The starting design is an 83-residue minibinder that lays its second and third helices against a mostly helical face of its target, a STAS domain-containing protein.

Target sequence: MAARKAAEATLKLSPVLDLNEASALHGKLMTLRGAPLSVDASEVERIGALCAQVLMAGAKSWEEDGKPFGFARVSDAFDKTMKLIGVDIDHLLPKEMQK

Starting design: GPMEEIAEILKEIDSLIAEFIAEGVDPFDANLGRAFKSWVKSMASKIPDDDIEGLKALIKEARENFKVIRKLYLEAKERKHNN

Structure prediction before any mutation:
Amino acid sequence: MAARKAAEATLKLSPVLDLNEASALHGKLMTLRGAPLSVDASEVERIGALCAQVLMAGAKSWEEDGKPFGFARVSDAFDKTMKLIGVDIDHLLPKEMQK
Amino acid sequence: GPMEEIAEILKEIDSLIAEFIAEGVDPFDANLGRAFKSWVKSMASKIPDDDIEGLKALIKEARENFKVIRKLYLEAKERKHNN
Repeated sequence: MAARKAAEATLKLSPVLDLNEASALHGKLMTLRGAPLSVDASEVERIGALCAQVLMAGAKSWEEDGKPFGFARVSDAFDKTMKLIGVDIDHLLPKEMQK
Repeated sequence: GPMEEIAEILKEIDSLIAEFIAEGVDPFDANLGRAFKSWVKSMASKIPDDDIEGLKALIKEARENFKVIRKLYLEAKERKHNN
């Protein structure tokens, strides 16, 4: 079996992540499993609770896999929504953005 | 009442998580169930018991989310079976 070096994957989130986008987001994460992941949430204008839950389940699953999961950038709307629903993402941000 | 219905939803989510674990399809879906339960509890704790319309809105959203989570699980289960 040939070993392949797992390159960091990237996932850019759509501006609107409502209930209808949850299935696609779940599928994309399942496809990206097995590699380090960098999520770009810089363009997010609105994210629904289920999409947020899918992302947090993903973060936990990557942690259990022993693979890095993080947000490269987050929009103000994304950050505010995560705080509103009680989700702490500080440890998933780049070091220079952490408090 | 709405508080009783929220408690029922939480019990249903626990049953869903137990099903996900027992089937052993992918731990991701058990983690999704846990994130969903946490969200319901968090939102319910922020809504006053006498805010009936707020509680009804949470119940409606939670039941819609529940349906989608179950659908995602069934789709993932079918993919594993067909592999």

All structures and outcomes here are computed, not measured, with each substitution's effect inferred from how favorable the predicted interface looks.

On the binder's helix 2, Phe28 nestles among target residues including His26, Met30 and Ala57, while Leu32, Ala35, Phe36 and Trp39 surround target Gln53. Helix 3 brings Val68 and Ile69 against target Leu50, and the binder's loop residue Asp26 forms a salt bridge with target Arg33. Each variant is made from, and compared with, the best design so far, called the parent.

Problem: Binder Leu32, on helix 2, touches target Gln53, Val54 and Ala57, and binder Ile69, on helix 3, touches target Leu50. Which direction does predicted binding move with L32K and I69Y?

Solution: Sharply downward. The binder cannot be placed reliably, so there are no new contacts to read. Burying a charged lysine or crowding in a tyrosine could each be responsible.

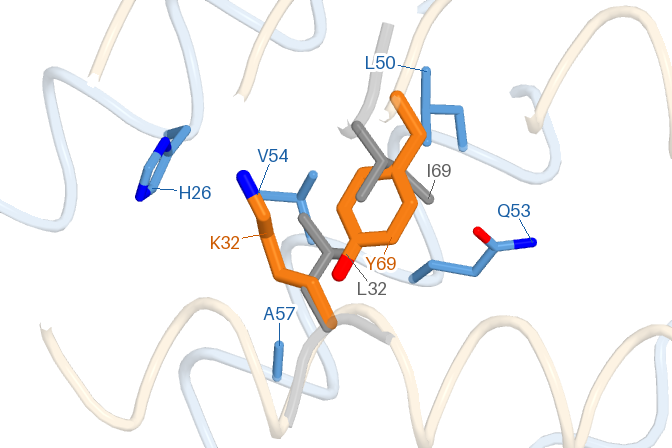
L32K and I69Y, with old side chains in gray, new ones in orange, and target His26, Leu50, Gln53, Val54 and Ala57 in blue. Throughout, dashed lines are the polar contacts of just the one model drawn; a bond that most other predictions lack is treated as absent in the text.

Problem: Binder Trp39, on helix 2, spans target Ala49, Gln53 and Ile85. Would you expect W39Q to loosen the binder's hold?

Solution: Yes, the predicted hold loosens greatly. Glutamine keeps only the Gln53 contact, which suggests that the broad ring is needed to cover the nonpolar Ala49 and Ile85.

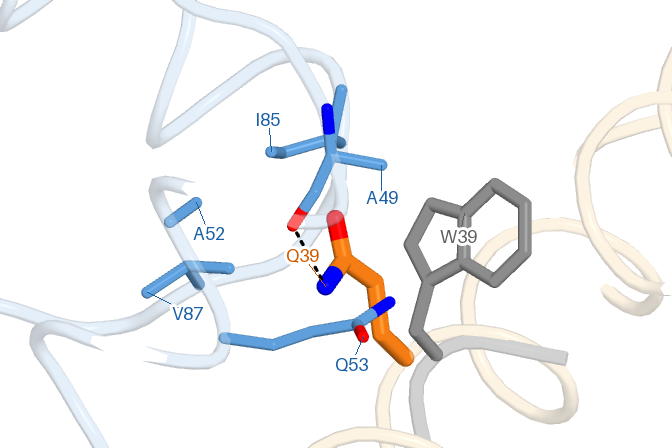
W39Q beside target Ala49, Gln53 and Ile85.

Problem: Binder Phe36, on helix 2, rests against target Gln53, while binder Glu61, on helix 3, grazes target Ala49. Tighter or looser binding after F36W and E61R?

Solution: Much looser, by prediction, and no dependable bound arrangement emerges. Tryptophan may be too bulky here, but the charge reversal cannot be excluded as the cause.

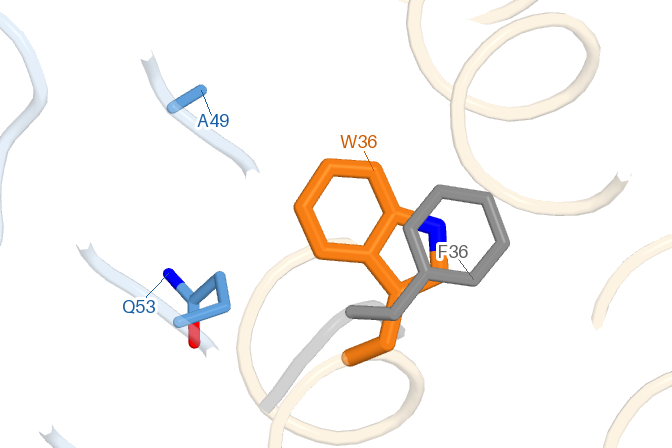
F36W beside target Ala49 and Gln53.

Problem: Binder Lys46, on helix 2, hydrogen-bonds to the backbone of target Leu84. Which way does modelled binding move with K46R?

Solution: Nowhere much, and the parent stays. Arginine makes the same bond, so either long, positive side chain seems to serve.

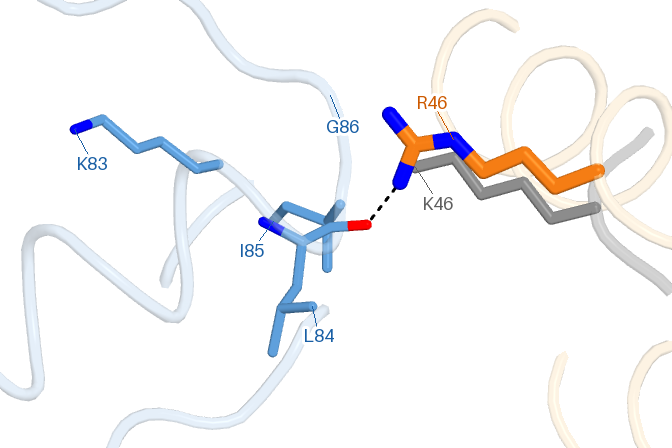
K46R near target Lys83, Leu84, Ile85 and Gly86.

Problem: Binder Asn31, on helix 2, touches target Ala57 and Lys60 and hydrogen-bonds to target Ser61 and Glu64. Would you expect N31D, together with K46R beside target Leu84, to loosen the hold?

Solution: Yes, the computed hold is far weaker. Arg46 keeps its backbone bond and is neutral alone, which points to Asp31. The aspartate gains a salt bridge to Lys60 but loses both hydrogen bonds and puts a negative charge near Glu64, apparently a poor trade.

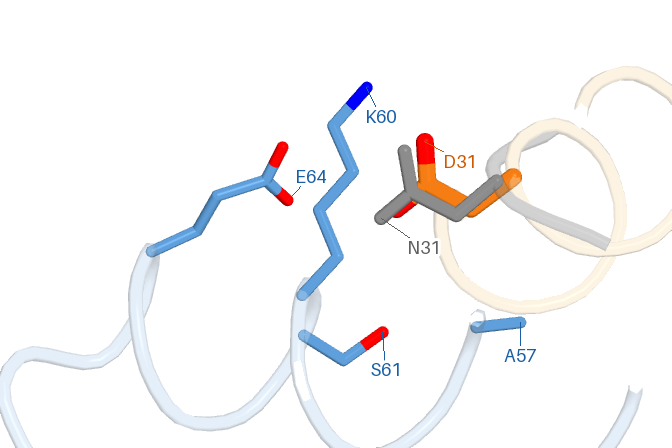
N31D among target Ala57, Lys60, Ser61 and Glu64.

Problem: Binder Phe28 sits in a pocket of target His26, Leu29, Met30, Ala57, Gly58 and Ser61, and binder Ala35 meets target Gln53. Tighter or looser after F28Y and A35S?

Solution: Far looser in the prediction. Tyr28 hydrogen-bonds to the backbone of target Val54 but loses Leu29, while Ser35 still meets Gln53. Shielding a hydroxyl from water is costly, and either substitution could be paying that price.

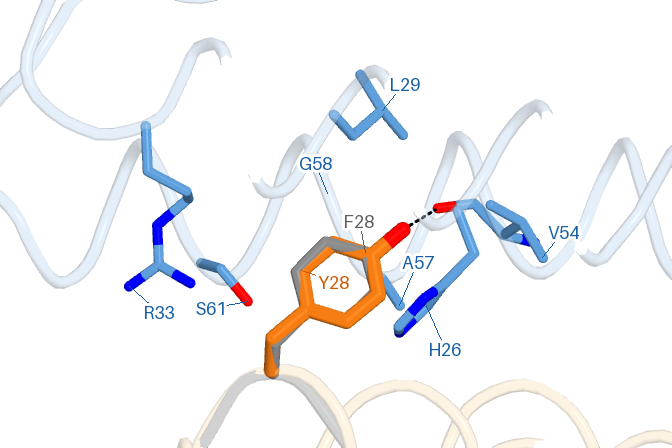
F28Y with target His26, Leu29, Val54, Ala57 and their neighbors.

Problem: Binder Asn31 bonds to target Ser61 and Glu64, while the binder's own Glu64, on helix 3, skims target Leu19. Where does predicted binding go with N31E and E64Q?

Solution: Downward. Glu31 still touches target Ala57 and Lys60 but makes neither hydrogen bond. Binder Gln64 stays marginal, and Phe28 gains a contact with target Arg33. As with aspartate, an acid beside target Glu64 is the likely problem, though it is not tested alone.

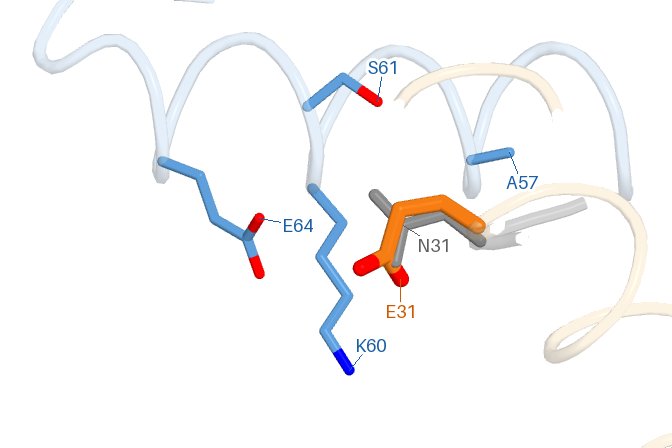
N31E among target Ala57, Lys60, Ser61 and Glu64.

Problem: On helix 3, binder Glu61 and Glu75 only brush target Ala49 and Ser23, respectively. Would you expect E61M with E75S to loosen the hold?

Solution: Yes, the modelled hold loosens. Neither new residue keeps a consistent contact with the target, and losing such faint contacts does not really explain the decline.

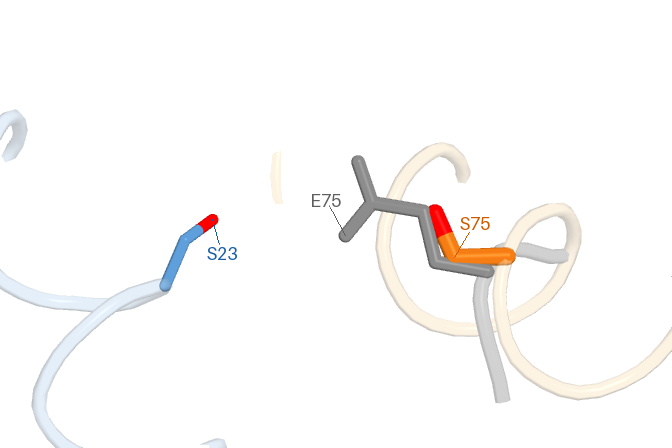
E75S near target Ser23.

Problem: Binder Ser42, on helix 2, just reaches target Ile85 and Gly86. Binder Asn65, on helix 3, lightly meets target Leu19, Ala49, Leu50 and Gln53. Tighter or looser after S42Y and N65F?

Solution: Predicted binding is much tighter, and this variant becomes the parent. Both rings settle against the residues their predecessors only skimmed, probably filling gaps over largely nonpolar surface.

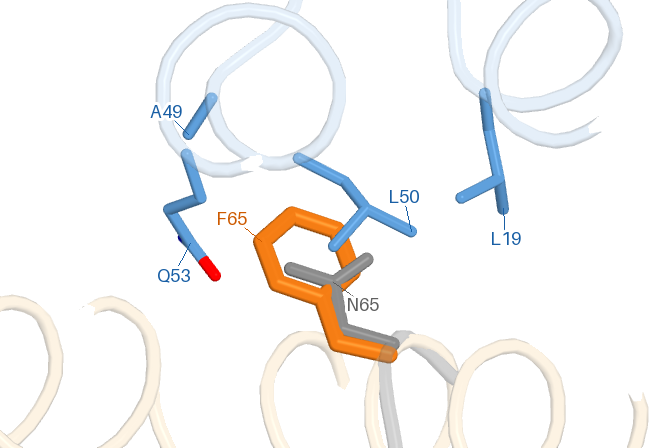
N65F facing target Leu19, Ala49, Leu50 and Gln53.

Problem: Binder Phe65 now covers target Leu19, Ala49, Leu50 and Gln53. Which direction does computed binding move with F65N, leaving Tyr42 in place?

Solution: Downward. Asparagine holds on to Leu50 alone, and the reversal isolates a contribution from the phenylalanine. The drop is milder than the pair's gain, hinting that Tyr42 also helps.

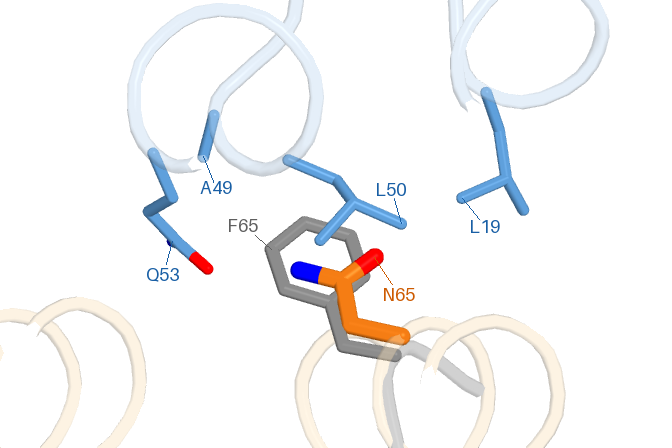
F65N facing target Leu19, Ala49, Leu50 and Gln53.

Problem: Binder Asn31 bonds to target Ser61 and Glu64, and binder Tyr42 lies over target Ile85 and Gly86. Would you expect N31D with Y42K to loosen the hold?

Solution: Yes, the predicted loss is large. Asp31 keeps the Ser61 bond this time but again sits near the like-charged Glu64. Lys42 swaps the ring's packing for a hydrogen bond to the Gly86 backbone, and binder Phe28 and Trp39 lose target Val54 and Ile85, respectively. Both repulsion and lost packing may contribute.

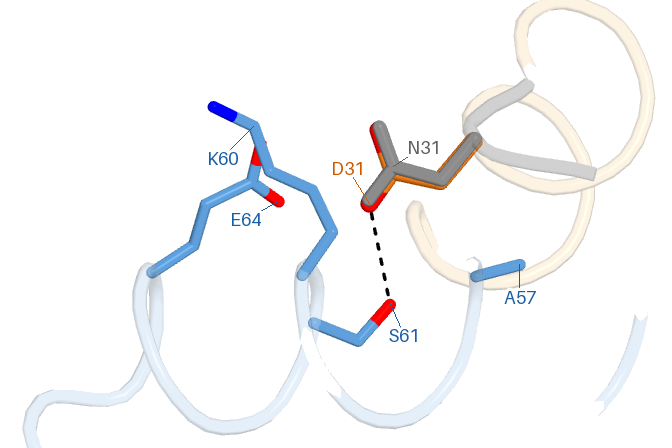
N31D near target Ala57, Lys60, Ser61 and Glu64.

Problem: Binder Phe36 leans only on target Gln53. Tighter or looser after F36A?

Solution: Far looser, as modelled. Ala36 makes no lasting target contact. Binder Glu64 picks up target Leu19, but Phe28 and Trp39 again lose target Val54 and Ile85. The ring may therefore brace the interface beyond its own contact.

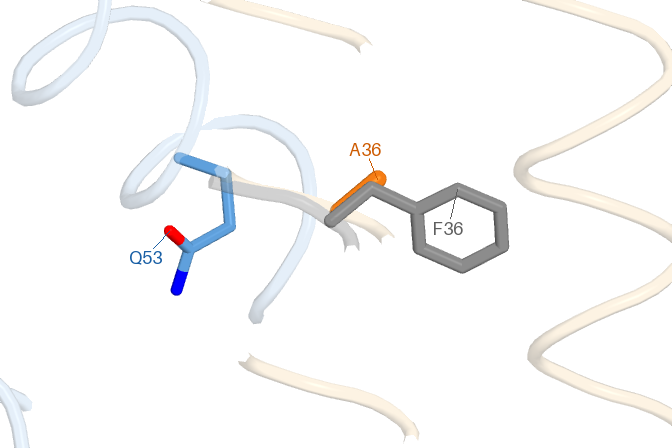
F36A opposite target Gln53.

Problem: Binder Phe28 fills its pocket between target His26 and Ala57, and binder Leu72, on helix 3, touches target Ser23 and His26. Which way does predicted binding move with F28T and L72N?

Solution: Steeply downward, leaving the binder's placement uncertain. Both substitutions replace hydrophobic side chains with smaller, polar ones, which presumably removes packing, but their effects cannot be separated.

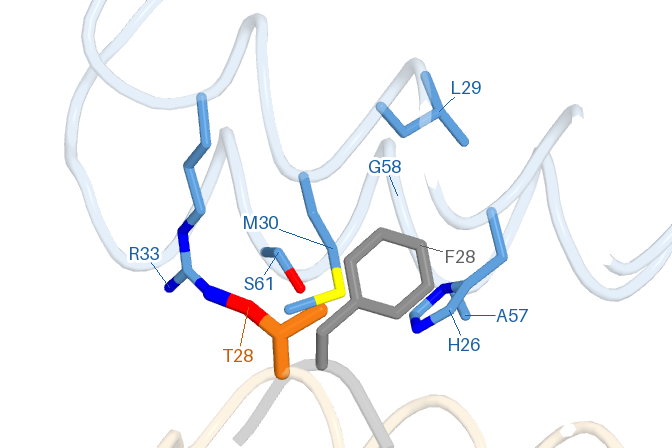
F28T with target His26, Leu29, Met30, Ala57 and their neighbors.

Problem: Binder Phe65 lies across target Leu19, Ala49, Leu50 and Gln53. Would you expect F65K to loosen the hold?

Solution: Yes, the computed hold weakens greatly. Lysine reaches only Ala49 and Leu50, and binder Phe36 loses Gln53. This mostly hydrophobic patch seems to suit a charge even less than it suits neutral asparagine.

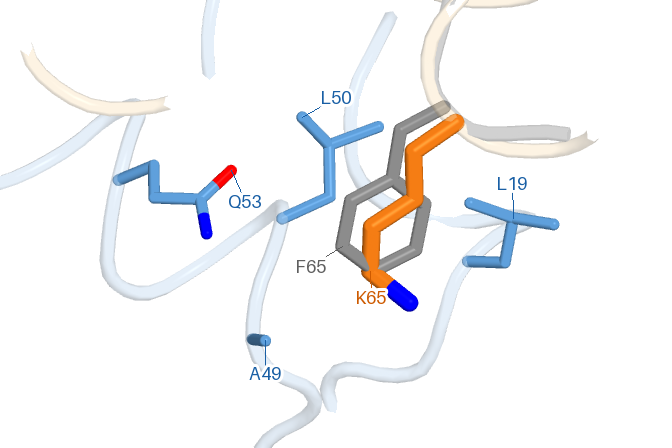
F65K facing target Leu19, Ala49, Leu50 and Gln53.

Problem: Binder Val68, on helix 3, contacts target Leu19 and Leu50. Tighter or looser after V68M?

Solution: Neither, really, in the prediction, so valine stays. Methionine meets the same leucines, and its extra length appears to add nothing.

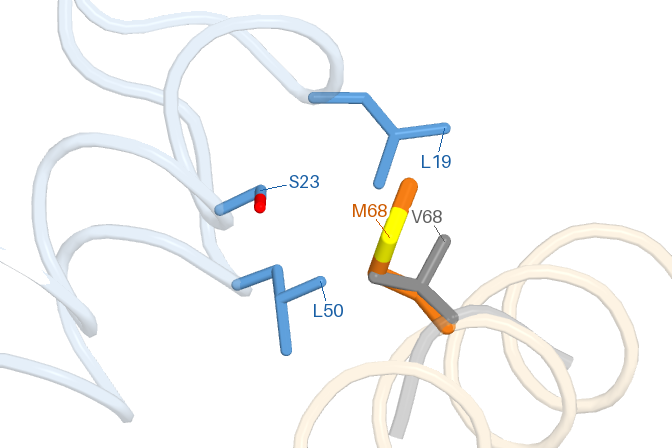
V68M near target Leu19, Ser23 and Leu50.

Problem: Binder Pro27, at the start of helix 2, grazes target Glu64. Which direction does modelled binding move with P27M?

Solution: It stays about flat, and proline is kept. Methionine only skims target Ser61 and Glu64, while binder Phe28 loses target Val54. The position is probably too peripheral for this substitution to matter.

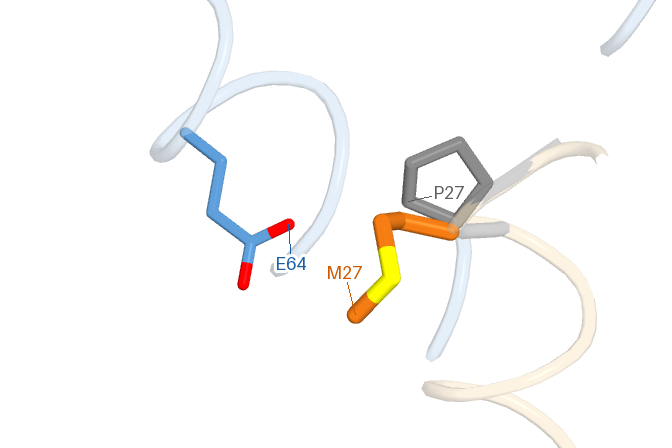
P27M near target Glu64.

Problem: Binder Asp29, on helix 2, hydrogen-bonds to target His26. Would you expect D29Y to loosen the hold?

Solution: No, the predicted hold tightens, and this variant becomes the parent. Tyrosine still hydrogen-bonds to His26 and also rests against it. That added packing apparently outweighs the contacts lost by binder Asp26 with target Met30 and by binder Phe28 with target Leu29 and Val54.

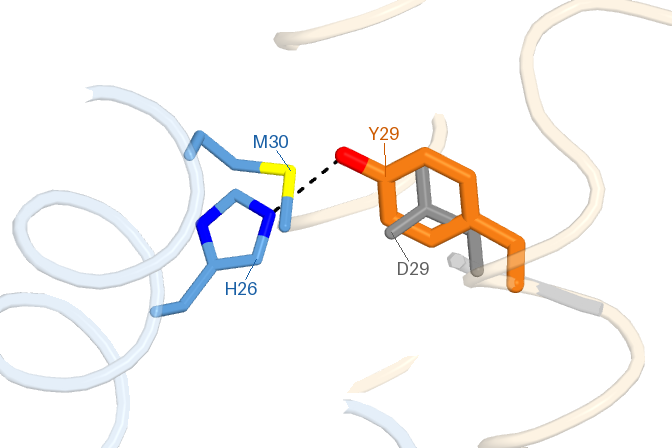
D29Y beside target His26 and Met30.

The best design overall carries D29Y, S42Y and N65F. Its interface is modelled with confidence, and its predicted binding is far better than that of the starting design.

Final design: GPMEEIAEILKEIDSLIAEFIAEGVDPFYANLGRAFKSWVKYMASKIPDDDIEGLKALIKEAREFFKVIRKLYLEAKERKHNN

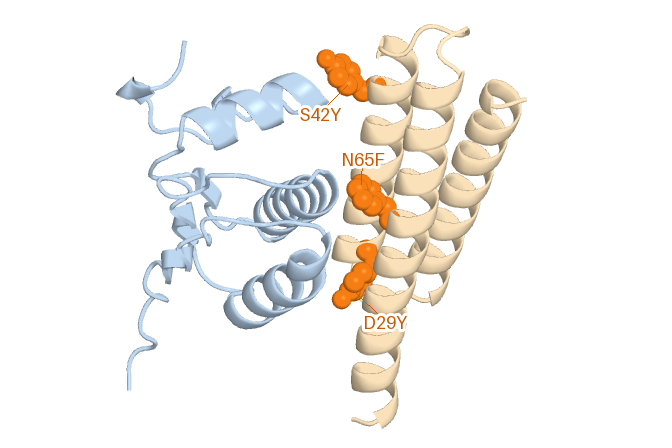
The final complex, with the target in pale blue, the binder in pale orange, and the side chains from D29Y, S42Y and N65F as orange spheres.

For this target, the predictions favor a binder that covers the helical face with aromatic side chains. The clearest cases are Trp39 across target Ala49 and Ile85, Phe36 against target Gln53, Phe65 over target Leu19 and Leu50, and Tyr29 both touching and hydrogen-bonding to target His26. Paired substitutions also support, less directly, binder Phe28 in its pocket, Tyr42 over target Ile85 and Gly86, and aliphatic side chains at binder positions 32, 69 and 72.

Among the binder's polar contacts, the predictions favor neutral Asn31, bonded to target Ser61 and Glu64. There is some freedom elsewhere on the binder: position 46 accepts lysine or arginine, and positions 27 and 68 tolerate methionine. The predictions disfavor an acid beside target Glu64, a charge over target Leu19 and Leu50, and trading the binder's rings for small or polar side chains. A new hydrogen bond or salt bridge does not by itself ensure better predicted binding, and the gains here come with side chains that cover more of the target.